The target is a tetratricopeptide repeat protein from Gammaproteobacteria: ATAQTPGLLARALDPQAQPLNEEEMARLALGLRTRLQNDAGNVEGWLMLGRTRMVLGNAGTATGAYANAYRLDPKNRDAALGYA

The starting binder had three helices: SDDEEVEEAIREIRREVRELVREYEEAEREAEALAEEVDDEERERRLRAAMIKVLGLILLLLVVDYDDVDVKDLRKLLERAKSVLEEAKRILN

Modelled complex:
Amino acid sequence: ATAQTPGLLARALDPQAQPLNEEEMARLALGLRTRLQNDAGNVEGWLMLGRTRMVLGNAGTATGAYANAYRLDPKNRDAALGYA
Amino acid sequence: SDDEEVEEAIREIRREVRELVREYEEAEREAEALAEEVDDEERERRLRAAMIKVLGLILLLLVVDYDDVDVKDLRKLLERAKSVLEEAKRILN
């Protein structure tokens, strides 16, 4: 986990706190990518990595994440739509 | 035993996270359809903000090391993510 994850968790549990900003989400996406290298069968992880990269404006790298989700679960509509 | 109880709680949380991801993606599909069919900029902005908030909470659930986090905090985070997604669904309707 990243060094900043415990602080992000505490803030996320506070309903009055601001949502995560783009830099924080980018750091979590990097952490997720690292985690997926040792958990490559995690379809939900690849879907969320793809979605996050789309939100951050990185459509090129999002395609690769969606492709992994689609390869693992070809019946998944969200992976197929994201990859296309 | 207490260890078995914790393991069961963790399994349930992981199952609920997978379900939450599926519900999130369904809501995203509905949000995209709404944006294509309805020209309501304020509603679209509110919806996008809520969906991004849910995504951040889901990212935390996927990144945190469940060995390093109290199960009660994981449950709270999951319930928080579910709550924000329900808010997003209300905006859709």
């Amino acid at each position: 986990a990243t060094a900043q994850t415990p602080g992000l968790l505490a803030r996320a549990l506070d309903p009055q706190a601001q949502p995560l900003n783009e830099e924080e989400m980018a750091r979590l996406a990097l952490g997720l990518r690292t985690r997926l290298q040792n958990d490559a069968g995690n379809v939900e992880g690849w879907l969320m990595l793809g979605r996050t990269r789309m939100v951050l404006g990185n459509a090129g790298t999002a395609t690769g994440a969606y492709a992994n989700a689609y390869r693992l679960d070809p019946k998944n509509r969200d992976a197929a739509l994201g990859y296309a | 035993s207490d260890d078995e109880e914790v393991e069961e709680a963790i399994r349930e949380i992981r199952r609920e996270v997978r379900e939450l991801v599926r519900e999130y993606e369904e809501a995203e599909r509905e949000a995209e359809a709404l944006a294509e069919e309805v020209d309501d900029e304020e509603r679209e902005r509110r919806l996008r903000a809520a969906m991004i908030k849910v995504l951040g909470l889901i990212l935390l659930l996927l990144v945190v090391d469940y060995d390093d986090v109290d199960v009660k905090d994981l449950r709270k985070l999951l319930e928080r993510a579910k709550s924000v997604l329900e808010e997003a669904k209300r905006i859709l309707n």

The site was mostly helical. Target L8, L9, A12 and L13 faced binder helices 2 and 3, while target M25, L28, L32, M48, T52 and V55 formed a largely nonpolar bed for helix 2. Binder helix 1 ran along a charged edge containing target E44, R51, R77 and D78.

All structures and outcomes here were computed, with each effect inferred by comparing modelled interfaces rather than measured. Each variant was built on the baseline, the best design so far. Changed residues are always the binder's, and their partners the target's.

## Variant 1

R29L removed a salt bridge to D78. L55Y altered a leucine lying against target M25, R51, T52 and V55, L60I one against L8, L20 and L28, and V69A a contact with L9. Predicted binding was impaired. Y55 hydrogen-bonded to T52 and the M48 backbone, but L29 and A69 only grazed the target, and binder E28 lost its bridge to R51. Those losses may have outweighed the new bonds.

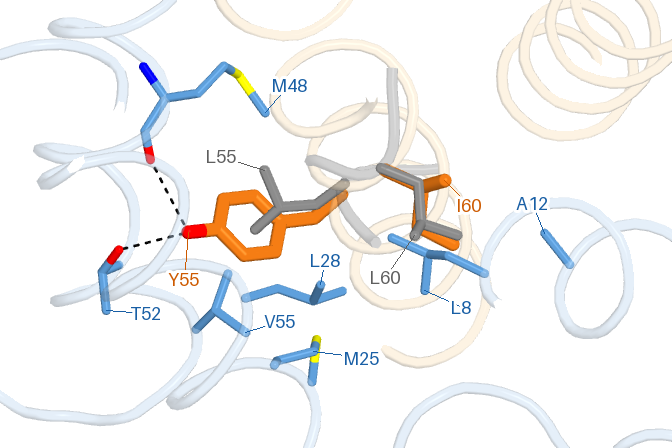
L55Y and L60I near target L8, M25, M48 and T52, with old side chains gray, new ones orange and target residues blue. Here and below, any dashes link polar atoms that lie close in one sampled model; the discussion ignores those that don't recur across predictions.

## Variant 2

E25M replaced a glutamate that paired with R51 but sat near the like-charged D78. L77F enlarged a contact with L9, while R22Q and D65E changed residues just brushing E44 and R35, respectively. In silico, affinity was on par with the baseline. Binder M25 lay against M48 and D78, E65 bridged to R35, and F77 also reached A12 and L13. Gains and losses perhaps cancelled.

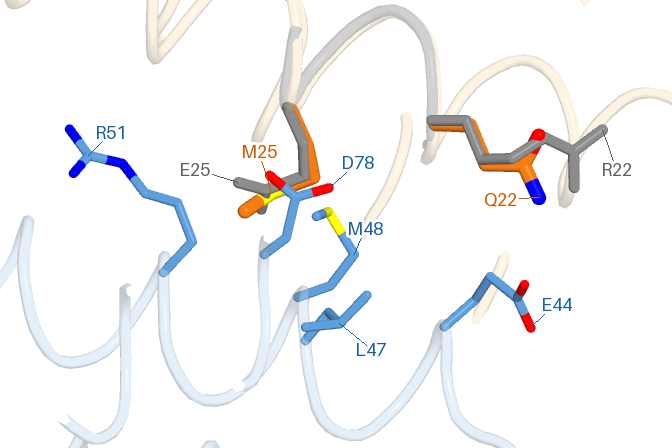
E25M and R22Q with target E44, M48, R51 and D78.

## Variant 3

L55K put a charge on the leucine beside target M25, T52 and V55, and A49S changed a residue with no lasting contact. Swapped into the baseline, the pair severely impaired modelled binding. The pose shifted: K55 left R51 and T52, and binder V21 lost E44 and M48. The likely cause was lysine's charge in a greasy patch near R51.

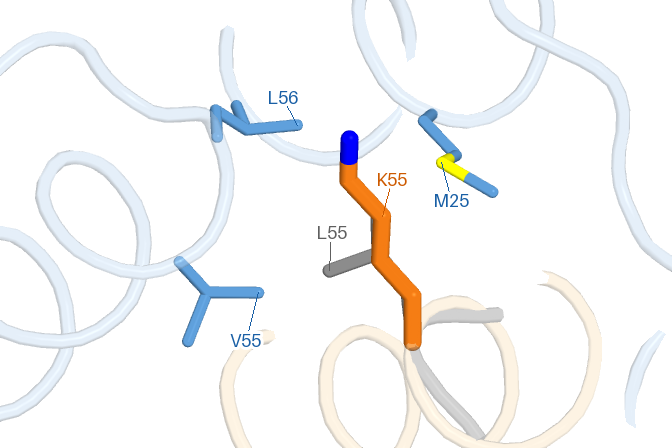
L55K with target M25, V55 and L56, the old binder overlaid on the new pose.

## Variant 4

Y24R replaced a ring resting on M48 and R51, and R29K altered the partner of D78. V63I enlarged a contact with L28 and L32, and R80M changed the residue against P15. Predicted binding was preserved. K29 kept the bridge, I63 added T5 and R35, and M80 moved to A12 and L13. R24 brought like charge near R51, possibly offsetting the extra packing.

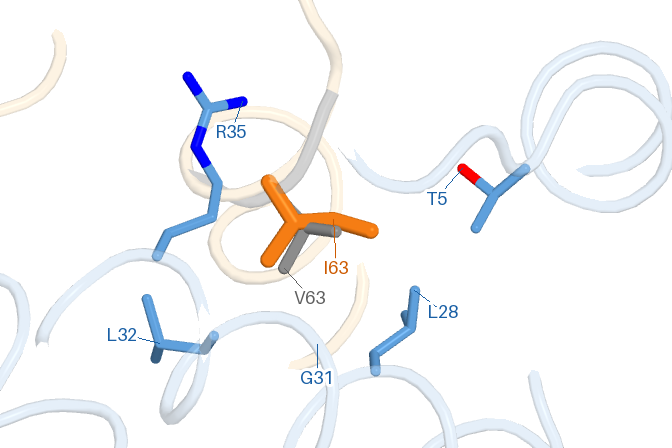
V63I among target T5, L28, L32 and R35.

## Variant 5

E36A changed a residue clear of the target, and K76R one that skimmed L13. Computed affinity matched the baseline. R76 settled against L13, but this peripheral contact apparently mattered little.

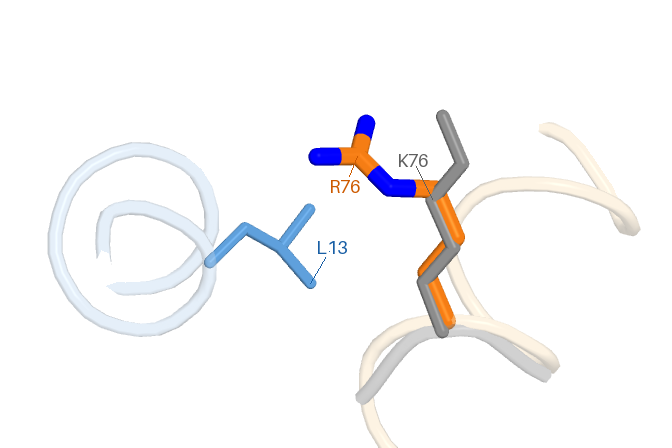
K76R beside target L13.

## Variant 6

R29K again altered the arginine between R77 and D78, now with D73E at a contact with L13. The changes did not alter predicted binding. K29 lay against A79 without bridging to D78, and E73 made only glancing contacts, suggesting that neither original interaction was essential.

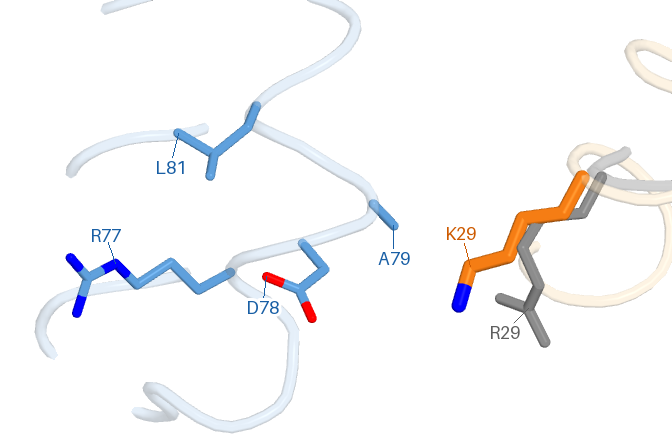
R29K near target R77, D78 and A79.

## Variant 7

R18K, Y24M, D73S and R80H changed residues touching, in turn, E44, the M48/R51 pair, L13 and P15. Modelled binding was maintained. K18 and H80 kept their partners, M24 held only M48, and S73 nearly let go of L13. Binder R22 gained a bridge to target D73. These outer positions seemed permissive.

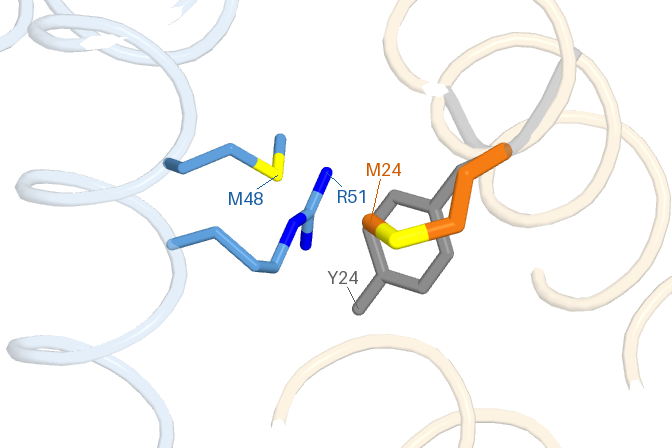
Y24M with target M48 and R51.

## Variant 8

E25P and E32V removed two salt bridges to R51, L55V shortened the leucine over target M25 and V55, and R22Y replaced a marginal contact with E44. In silico, affinity declined. Binder V55 no longer reached target R51 or V55, V32 lost contact, P25 held only D78, and Y22 met L47. Lost charge pairing, shorter reach and a proline within helix 1 could each have contributed.

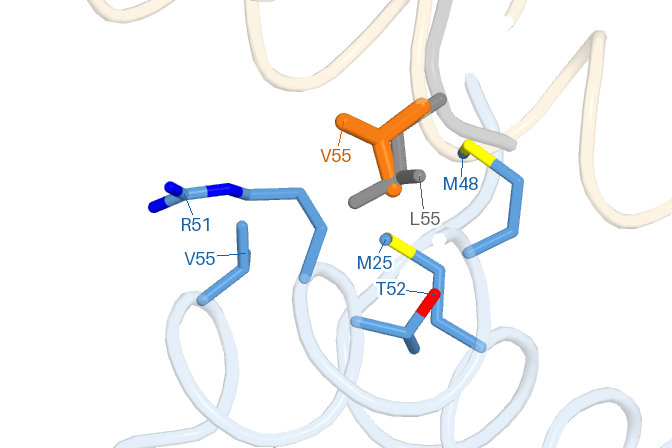
L55V among target M25, M48, R51, T52 and V55.

## Variant 9

L62Q made polar a leucine packed against L32 and M48, and L77I reshaped a contact with L9. Together they weakened predicted binding. Q62 hydrogen-bonded to the E44 backbone but lost L32, while I77 traded L9 for A12 and L13. The new bond probably did not repay the lost nonpolar packing.

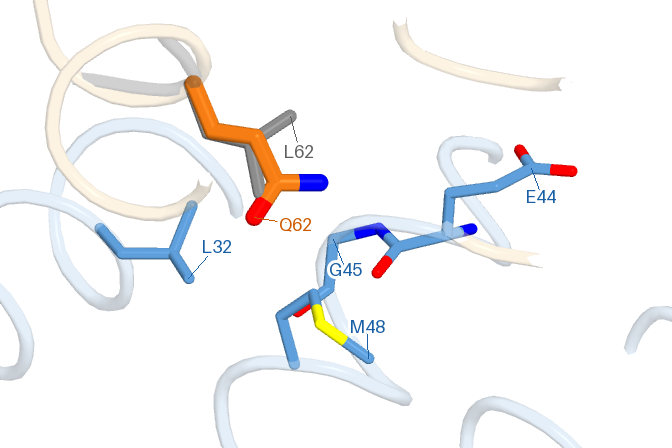
L62Q with target L32, E44, G45 and M48.

## Variant 10

E25M again replaced the glutamate between R51 and D78, this time with L55M at the leucine against target M25, R51, T52 and V55. Predicted binding improved, and this became the baseline. Binder M25 lay along R51 and D78 without charge repulsion, and M55 retained target M25, T52 and V55. Binder L59 gained target M25, and R22 bridged to target D73. Flexible, nonpolar methionine may fit position 55 better, though neither change was tested alone.

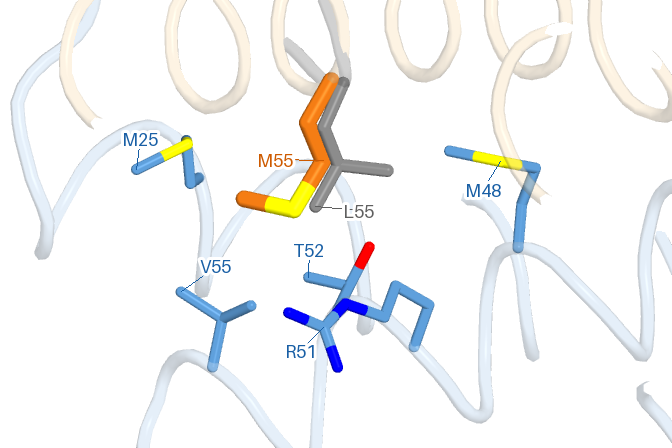
L55M among target M25, R51, T52 and V55.

## Variant 11

R18A trimmed an arginine resting on E44, and E41P changed a residue away from the interface. Computed affinity stayed level with the baseline. A18 still touched E44, so the long side chain appeared dispensable.

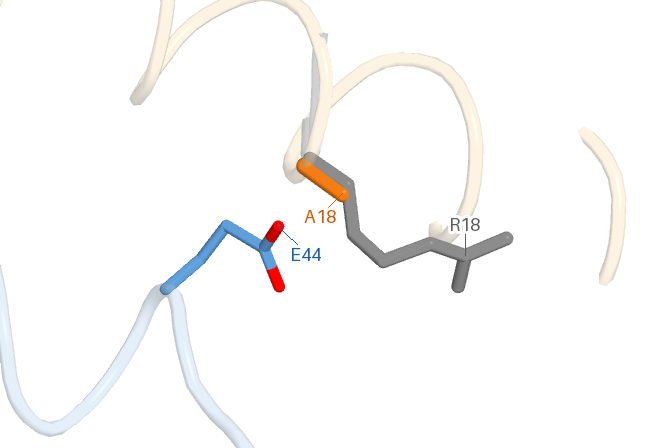
R18A beside target E44.

## Variant 12

R22A removed salt bridges to target E44 and D73, and E28Q one to R51. Y24Q replaced the ring on M48 and R51, and D73N altered the binder's contact with L13. The set sharply reduced modelled binding. A22 lost contact and Q24 barely reached its partners, though Q28 and N73 kept their packing. Other changes at 22 and 24 had been tolerated, so loosening several helix 1 contacts at once was the likelier problem.

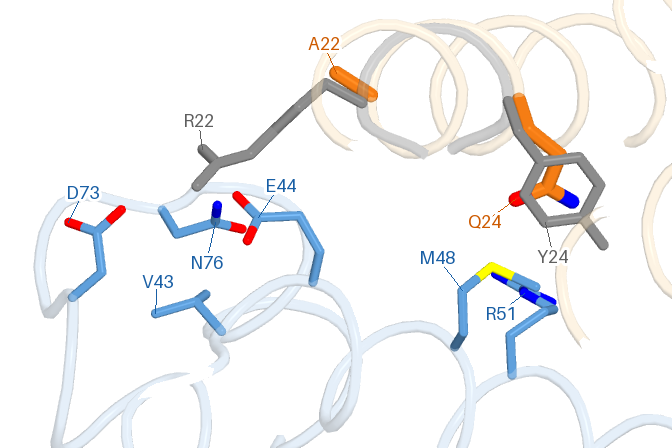
R22A and Y24Q with target E44, M48, R51 and D73.

## Variant 13

L62Y enlarged the leucine against L32 and M48, and E28N removed a bridge to R51. R18A again trimmed the contact with E44, and E26K changed a noncontacting residue. Predicted binding was enhanced, and all four were carried forward. Y62 kept both partners and its backbone hydrogen bond to R35 while adding G45, and N28 hydrogen-bonded to R51. The ring plausibly filled space over the small glycine, although its contribution was not isolated.

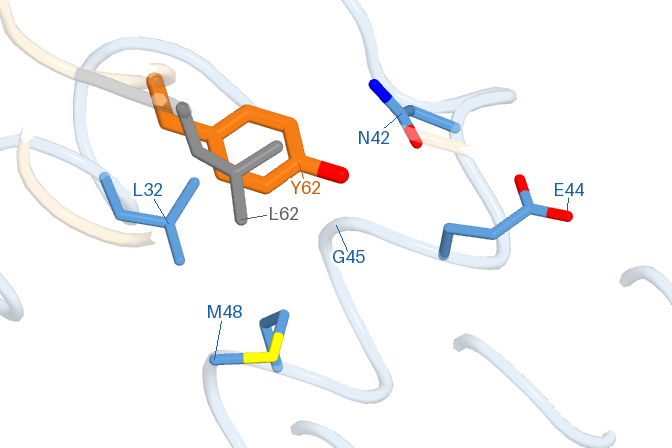
L62Y with target L32, E44, G45 and M48.

## Variant 14

D70S, in a loop, and E79N, on helix 3, changed residues with no persistent target contact. In silico, affinity was essentially unchanged. Neither replacement reached the target, which probably explains the indifference.

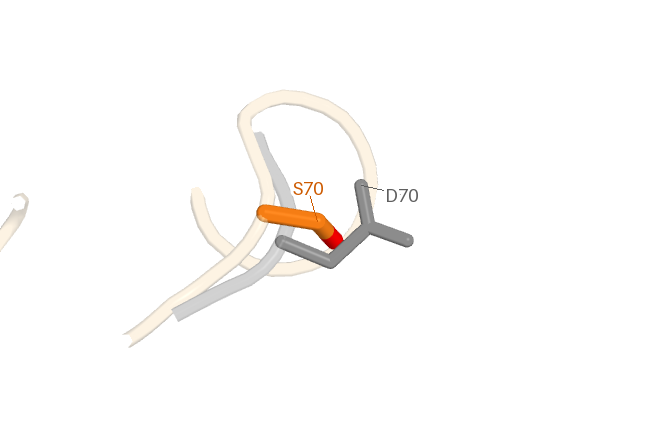
D70S, with no target residue near enough to show.

## Variant 15

M55G removed the side chain against target M25, T52 and V55, while L59F enlarged its neighbor on L28 and T52. The pair greatly impaired predicted binding. F59 added target M25, A29 and L32, but G55 merely brushed M48, and binder I52, L57 and L60 each lost a contact. Glycine probably left a gap and may have loosened helix 2; the bulky ring could also have disturbed its seating.

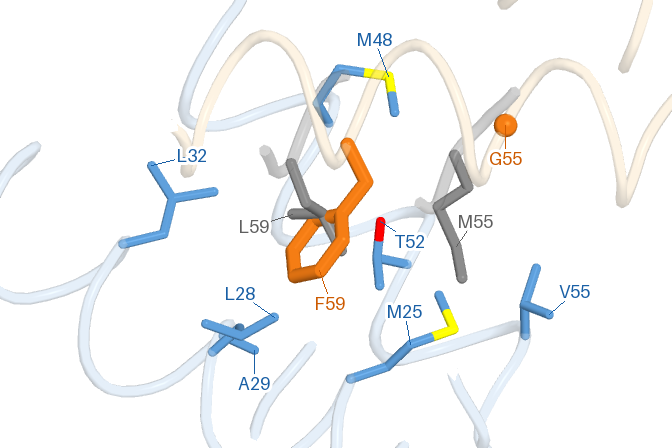
L59F and M55G among target M25, L28, L32, T52 and V55.

## Variant 16

V64L enlarged a loop residue whose backbone bonded to R35, and K76R revisited the light contact with L13. Modelled binding held steady. L64 kept the bond and reached T5 and L9, and R76 leaned on L13. Binder V69 lost L9, however, so packing seemed mainly redistributed.

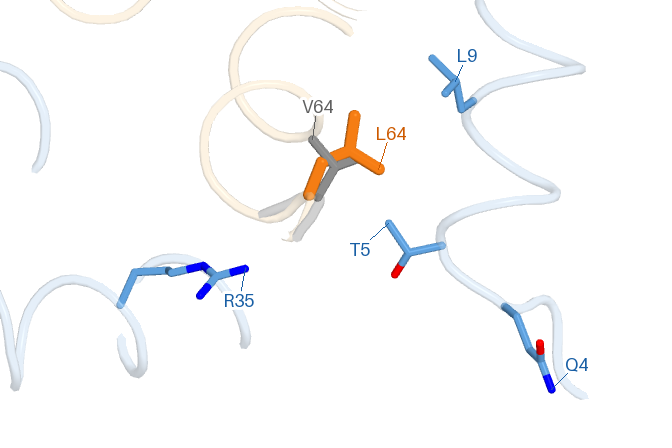
V64L with target T5, L9 and R35.

## The resulting design

The best design was variant 13, carrying R18A, E25M, E26K, E28N, L55M and L62Y, with a confidently modelled interface and better predicted binding than the start: SDDEEVEEAIREIRREVAELVREYMKANREAEALAEEVDDEERERRLRAAMIKVMGLILLLYVVDYDDVDVKDLRKLLERAKSVLEEAKRILN

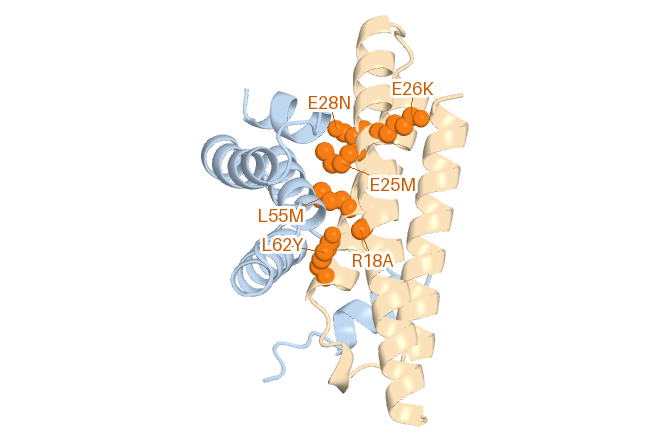
The final complex, with the target pale blue, the binder pale orange and the changed side chains as orange spheres.

The predictions favor a continuous nonpolar face on binder helix 2. Position 55 suited a long, flexible, uncharged side chain against target M25, T52 and V55. Methionine was in the best design, whereas variants with tyrosine, valine and especially lysine or glycine fared worse. Position 62 favored a large residue, tyrosine, spanning L32, G45 and M48. Binder L59, L60 and V63 covered L28, while the backbone of residues 62 to 64 held R35.

On helix 1, the models favor methionine at 25 between R51 and D78, polar partners for R51 at 28 and 32, a substantial side chain at 24 against M48, and arginine at 22 near E44. Binder position 18 and much of helix 3 tolerated change. Because changes came in groups, these preferences remain inferences, but they argue against charging or hollowing out the helix 2 face, trading its packing for hydrogen bonds, or stripping several helix 1 contacts together.